The target, an Asp/Glu/hydantoin racemase from Prevotella, poses a problem of mixed chemistry. Its largely helical site sets acidic and basic side chains close together, among glycines and small hydrophobic patches. A binder must cover this surface without stranding charges away from water or a partner.

Target sequence: MKHVICVHTAMALVEPLTKLFAELMPEVNVNHIADSSLIKEVIANNEVTPAVRRRLQAYYNAAADAGADVVFNTCSSVGDVADYGNQYARIPVFRIDQPMAAEAVAKYDRIGVISTLPTTLDPTCRLLQNEARKAGRAVTLVEGLADGAFAAGQSGDGETHDRLIAEAAGRIASQVDAFVLAQGSMARMEQRLSELTGKPVLSSPVLGVKGLRKFLGL

Starting nanobody: QVQLQESGGGLVQPGGSLRLSCAASGDLSKANYVGWYRQAPGHQRELVAVKFSKSDGLYTESVKGRFTISRDNARKMVYLQMNSLKPEDTAVYYCNAIKVTPGGYFFEDYDYWGQGTQVTVSS

Modelled complex:
Amino acid sequence: MKHVICVHTAMALVEPLTKLFAELMPEVNVNHIADSSLIKEVIANNEVTPAVRRRLQAYYNAAADAGADVVFNTCSSVGDVADYGNQYARIPVFRIDQPMAAEAVAKYDRIGVISTLPTTLDPTCRLLQNEARKAGRAVTLVEGLADGAFAAGQSGDGETHDRLIAEAAGRIASQVDAFVLAQGSMARMEQRLSELTGKPVLSSPVLGVKGLRKFLGL
Amino acid sequence: QVQLQESGGGLVQPGGSLRLSCAASGDLSKANYVGWYRQAPGHQRELVAVKFSKSDGLYTESVKGRFTISRDNARKMVYLQMNSLKPEDTAVYYCNAIKVTPGGYFFEDYDYWGQGTQVTVSS
């Protein structure tokens, strides 16, 4: 039985991903390492600090010590740490948003990047450009920050969270062929945003788990 | 539980106006947002407009500037004012309310739908 350890910078995705794995990949053992202070430090410093990087690497190593076959990195803001960790880790480190990025650049030329945090835009755009380069494609990225939506989601205000995301997508819809949702907290908006904008919308959790399943040879 | 019932459909000439009403049988103030969808014969149901509690409505491009969604939580009503109607607006119109609650996937949505009201714009 394959063993997946999800590494989180917040608590919000722990239970949703547990349920998603049970639905999409019930044949694997799933456990979680979560340090809820990490995203707070990234936000407070507006960057991924050396201390955050060291702590994430320690958690990747702890996952290997626990017998995991793969780390599932669930935070887009720290995606560069996962990429670095994957080069030197004892087990693979797989980004939740990599399959979404690969699909987006394979299919579309102008991609809107919707984020609820400023610290997620750059890592997500770098991921998309890297996937485009690997695929031999050129893409145009248009940024859409739903400022305030992350805080609304953390406080349980789903209406404000959804409204700010919808408004951000609407502002840039005429400039893009498709959207990617940079954070898992937006995933349930996928269909409604597509209906509202008339454009394809991709999110990371379902594509991420399906991509991980393929990566594991299942 | 919320039950929704639409009314106000009918036959209208191009350029005309109609106001659709949607009566809710439950506490509409607990619906995070409300919307209108439409379905023409042989087509998939499509979103027309969505309204959050305290914001302006959001509209698909084909109806912007012609349609206005509103809600009255105290009277448990959702409205769609349709102006400058075109034959392409002919469809069954459905009222929709969505309750978003915290759950296992951040928030779990519960969709409530009316049975629809026919709008026919003569060609």

All structures and binding outcomes here are computed predictions, not experimental measurements. Residues are numbered sequentially along each chain, rather than by an antibody scheme. Each round edits the parent sequence, the best nanobody so far, and is compared with it.

## Round 1

Would V100D disrupt binding to the target?

Result: Yes, predicted binding is severely disrupted. Val100 in the binder's CDR3 rests against target Arg188. Aspartate might seem a natural partner for arginine, but the variant has no reliable modelled placement. Repulsion from nearby target acids, such as Asp162, is one possible cause.

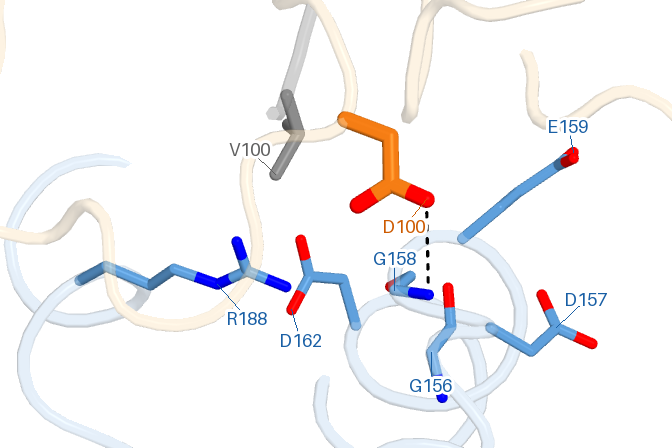
V100D near target Asp162 and Arg188, with the old side chain gray, the new one orange and target residues blue. Throughout, dashed lines are the polar contacts of just the one model drawn; the discussion ignores those that don't recur across predictions.

## Round 2

Would you expect V100D with F107N to loosen the binder's hold?

Result: Yes, the predicted hold loosens greatly. Alongside the Val100 edit, CDR3 loses the Phe107 ring that covers target Gly153, Gly158 and Arg188. No dependable arrangement emerges, so the new contacts are unknown.

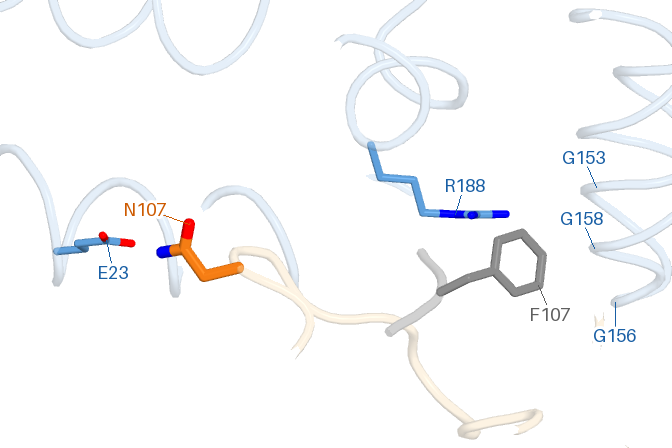
F107N near target Gly153, Gly158 and Arg188, with the double variant overlaid on the parent's pose.

## Round 3

What does F107N alone do to the strength of the complex?

Result: It weakens the predicted complex, and the binder's placement is again uncertain. Glycines leave backbone exposed for a flat ring to lie against, and a small, polar asparagine probably cannot cover that part of the target as Phe107 does.

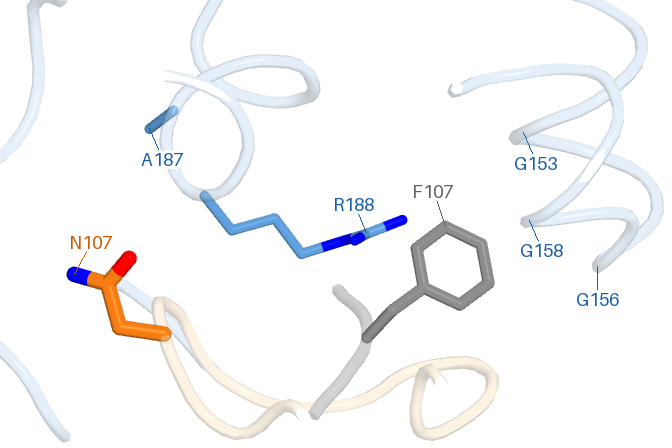
F107N overlaid on the parent's pose, near target Gly153, Gly156, Gly158 and Arg188.

## Round 4

Does the S55G variant lose or gain affinity?

Result: It gains predicted affinity, and S55G is carried forward. CDR2 position 55 only grazes target Arg163, as either serine or glycine, but binder Leu58 gains packing against target Ala166 and Glu167. Glycine's backbone freedom may let the loop settle against that helix.

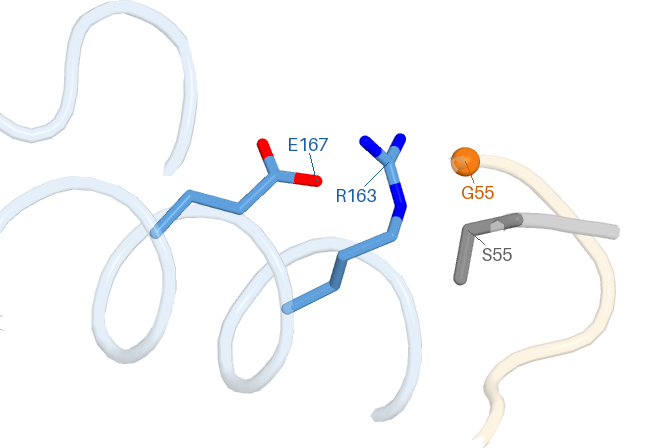
S55G beside target Arg163 and Glu167.

## Round 5

How would you rate S53I as a change to binding?

Result: Most likely neutral, by prediction, and it is not kept. Binder Ser53 hydrogen-bonds to target Glu159 through both backbone and side chain. Isoleucine keeps the backbone bond and replaces the other with packing, while binder Lys54 adds a backbone bond to Glu159. These changes may offset one another.

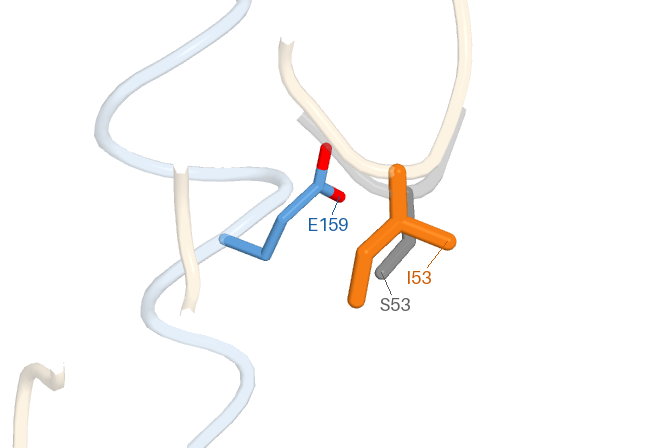
S53I beside target Glu159.

## Round 6

How does F52Y with V100L compare with the parent sequence?

Result: It is predicted to underperform. Binder Tyr52 lies against target Glu159, Asp162 and Arg163, as phenylalanine does. Leu100 presses on target Arg188, which this parent's valine only brushes, and binder Lys54 gains a backbone hydrogen bond to target Arg163. These contacts do not explain the decline, and neither edit can be blamed alone.

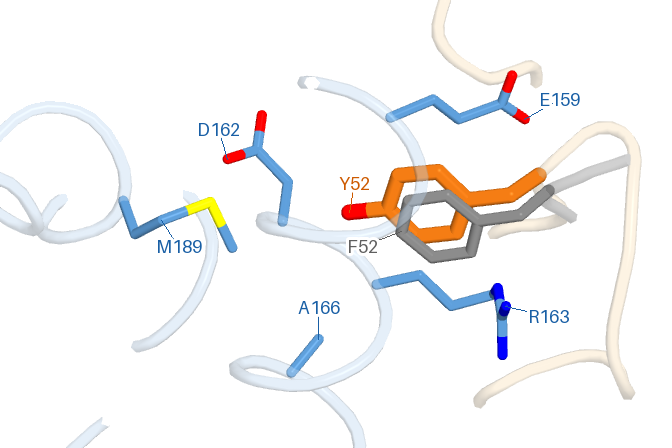
F52Y among target Glu159, Asp162 and Arg163.

## Round 7

Would I98V disrupt binding?

Result: No, modelled binding looks undisturbed, and the parent sequence stays. Both branched side chains at this CDR3 position sit against target Arg192, so isoleucine's extra carbon seems dispensable.

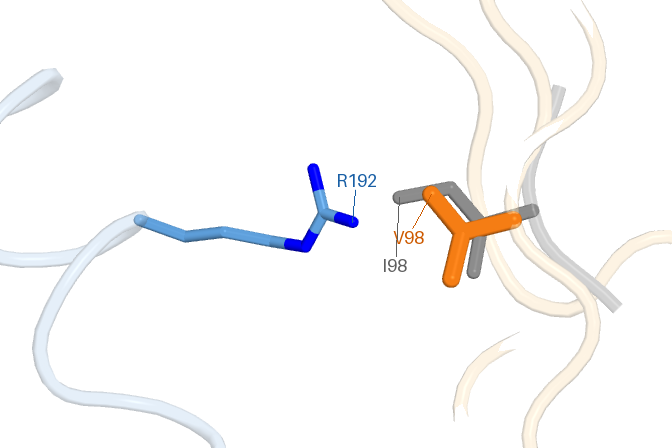
I98V beside target Arg192.

## Round 8

Would you expect L58V with Y59L to loosen the hold?

Result: Yes, the computed hold loosens. Binder Leu58 spans target Ala166, Glu167 and Leu196, whereas valine reaches only Leu196. Position 59 loses its faint contact with Leu196, although binder Tyr33 gains packing against target Asp162. Valine's shorter reach is a plausible cause, but the edits are not tested separately.

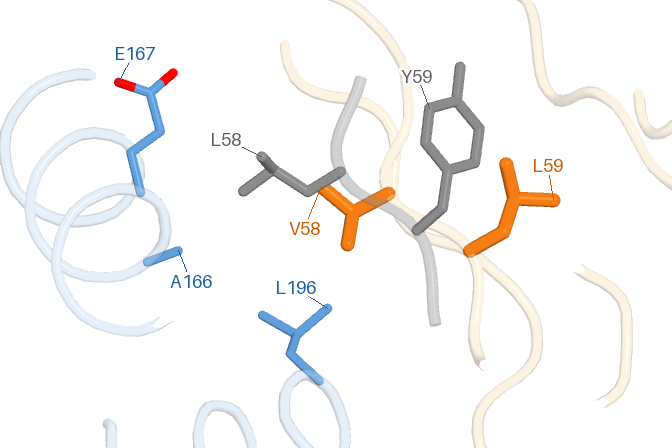
L58V and Y59L near target Ala166, Glu167 and Leu196.

## Round 9

What does F106Y do to the strength of the complex?

Result: Nothing notable is predicted, and the parent sequence stays. Its CDR3 Phe106 only skims target Pro16. Tyrosine sits more fully against that proline, apparently too small a change to matter alone.

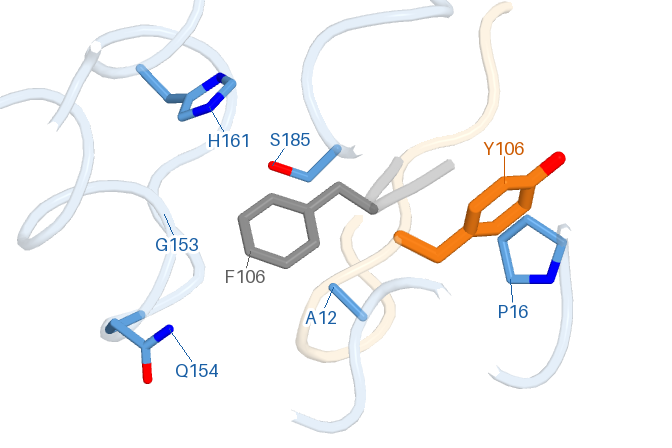
F106Y near target Ala12, Pro16 and Gln154.

## Round 10

Does Y33L lose or gain affinity relative to the parent sequence?

Result: Neither gain nor loss is predicted, so tyrosine stays. Tyr33 in CDR1 both packs against and hydrogen-bonds to target Arg192. Leucine keeps only the packing, suggesting that this bond adds little.

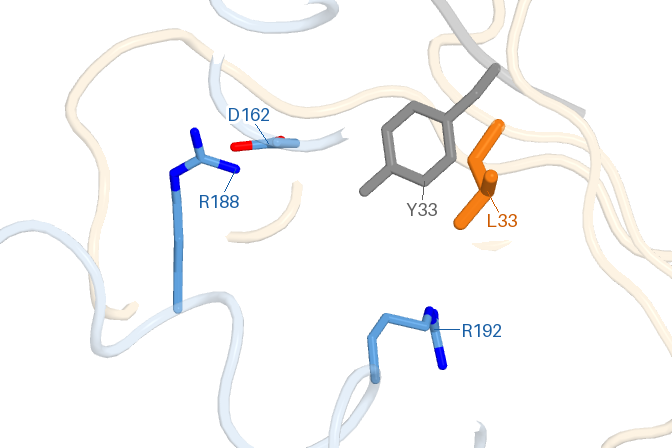
Y33L near target Asp162, Arg188 and Arg192.

## Round 11

How would you rate P102R with F106Y?

Result: Most likely beneficial to predicted binding, and both edits are carried forward. Binder Pro102 has no lasting target contact, whereas arginine reaches target Gly156. Binder position 106 goes from skimming target Pro16 to packing against Glu15 and Pro16 and hydrogen-bonding to Lys19. Binder Tyr105 also meets target Met11. Against this, binder Leu58 leaves target Glu167, and binder Asp109 nears the like-charged target Asp162.

Since F106Y alone is neutral, the gain seems to require Arg102, either by itself or in cooperation with the tyrosine.

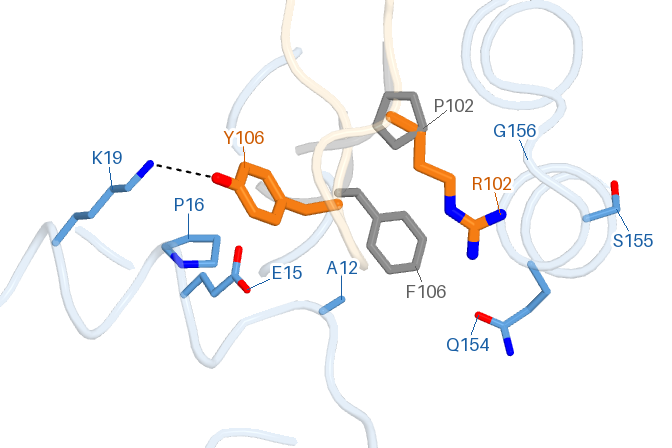
P102R and F106Y near target Glu15, Pro16, Lys19 and Gly156.

## Round 12

How does I98P compare with the parent sequence?

Result: It is predicted to underperform badly. Proline scarcely reaches target Arg192, where isoleucine packs, and the binder shifts. Its Tyr105 and Tyr106 lose their packing against target Met11, Glu15 and Pro16, though new hydrogen bonds form to target Asp162 and Arg188. Since valine is tolerated, proline's constrained backbone probably misdirects CDR3.

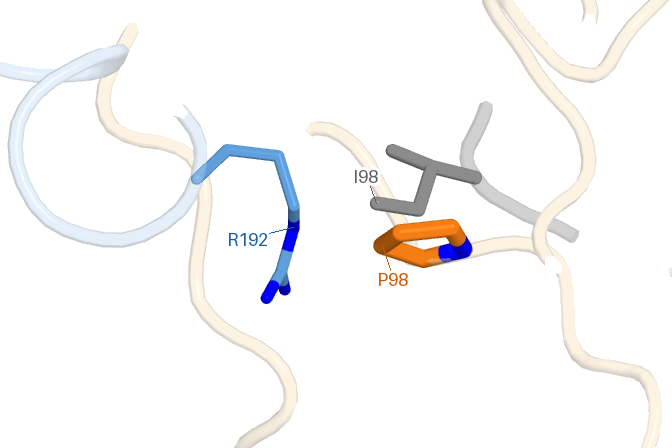
I98P beside target Arg192.

## Round 13

Would Y105A with Y106M disrupt binding?

Result: Yes, predicted binding suffers. Binder Ala105 loses tyrosine's contact with target Met11. Binder Met106 gives up target Glu15, Pro16 and Lys19, and merely brushes Arg188. The rings probably help anchor CDR3 on this patch, though their separate contributions are unknown.

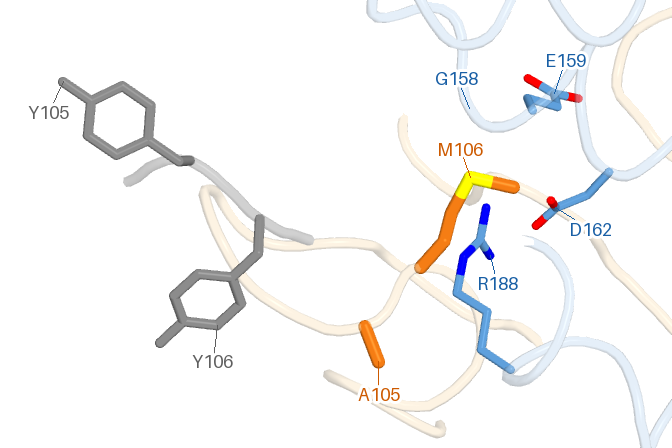
Y105A and Y106M with target Gly158, Glu159, Asp162 and Arg188, the parent binder overlaid on the new pose.

## Round 14

Would you expect Y33N with S53G to loosen the hold?

Result: Yes, the modelled hold loosens sharply. Binder Asn33 keeps a hydrogen bond to target Arg192 but loses the packing, and Gly53 loses both bonds to target Glu159. Binder Tyr106 also parts from target Glu15 and Lys19, and binder Phe107 from target Gly156. The tolerated Y33L and S53I preserve the packing and backbone bond respectively, so either loss could matter here.

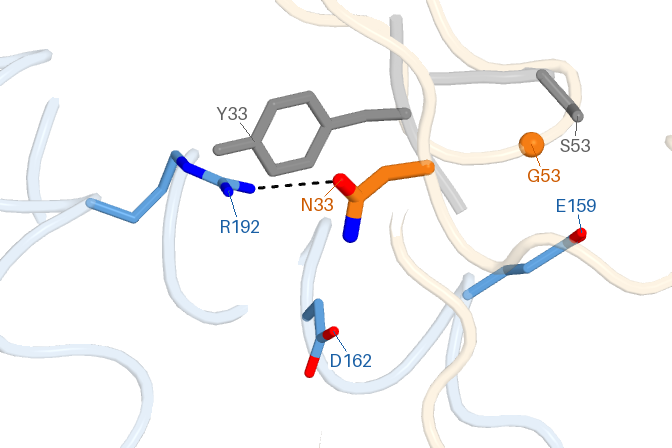
Y33N and S53G near target Glu159, Asp162 and Arg192.

## Round 15

What does Y33L do to the complex now that the parent sequence includes P102R and F106Y?

Result: Nothing notable is predicted, and it is not kept. Leucine loses the hydrogen bond and this time only grazes target Arg192. Even close packing here seems dispensable, so its loss alone is unlikely to explain round 14.

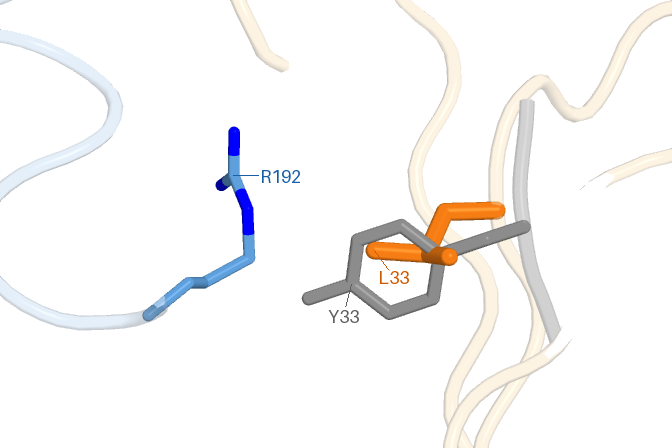
Y33L beside target Arg192.

## Round 16

Does K54E lose or gain affinity?

Result: It gains predicted affinity, and the edit is kept. Binder Lys54 makes only glancing contact with target Glu159 and Arg163, whereas glutamate settles against Arg163. Reversing the charge beside an arginine plausibly helps, although no salt bridge is modelled. Binder Tyr33 adds packing and a hydrogen bond with target Asp162, and binder Val100 meets target Gly158, while framework Tyr37 loses packing against target Glu195.

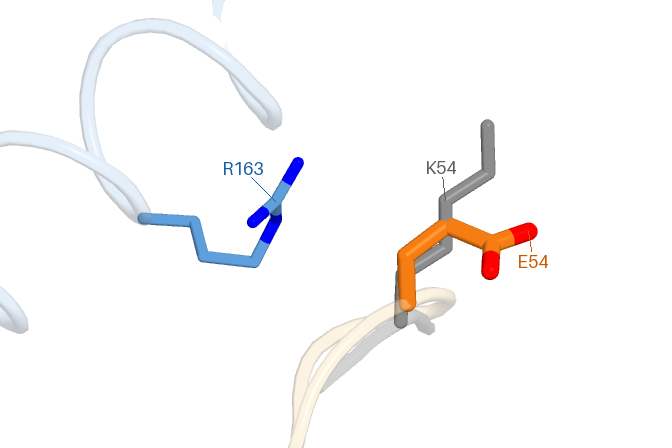
K54E beside target Arg163.

## What this target wants

The best design carries K54E, S55G, P102R and F106Y, and is predicted to bind far better than the start, with a confidently modelled interface.

Final sequence: QVQLQESGGGLVQPGGSLRLSCAASGDLSKANYVGWYRQAPGHQRELVAVKFSEGDGLYTESVKGRFTISRDNARKMVYLQMNSLKPEDTAVYYCNAIKVTRGGYYFEDYDYWGQGTQVTVSS

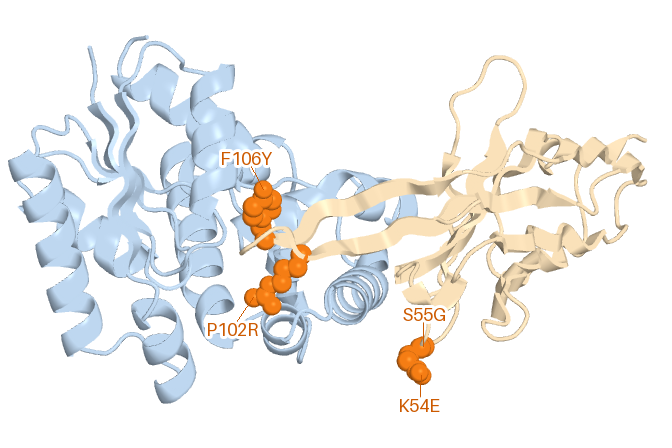
The final complex, with the target pale blue, the binder pale orange and side chains that differ from the start as orange spheres.

In CDR3, the predictions favor nonpolar contact around the target's arginines and glycines: isoleucine or valine at 98, valine at 100 and an aromatic ring at 107. Binder Asp109, never edited, forms salt bridges with target Arg188 and Arg192. Arginine at 102, which finally hydrogen-bonds to the backbone of target Gln154, is favored alongside tyrosines at 105 and 106 over target Met11, Glu15 and Pro16.

In CDR2, they favor a backbone bond from 53 to target Glu159, glutamate at 54, glycine at 55 and probably leucine's reach at 58. Binder Phe52 lies along the same target helix, while framework Tyr37 and Leu47 meet target Glu195. Binder position 33 accepts tyrosine or leucine.

The predictions disfavor proline at 98, aspartate at 100 and asparagine at 107, as well as the pairs F52Y with V100L, L58V with Y59L, Y105A with Y106M, and Y33N with S53G. On this mixed surface, new charge appears most useful where the binder makes little contact, and risky where it replaces hydrophobic packing.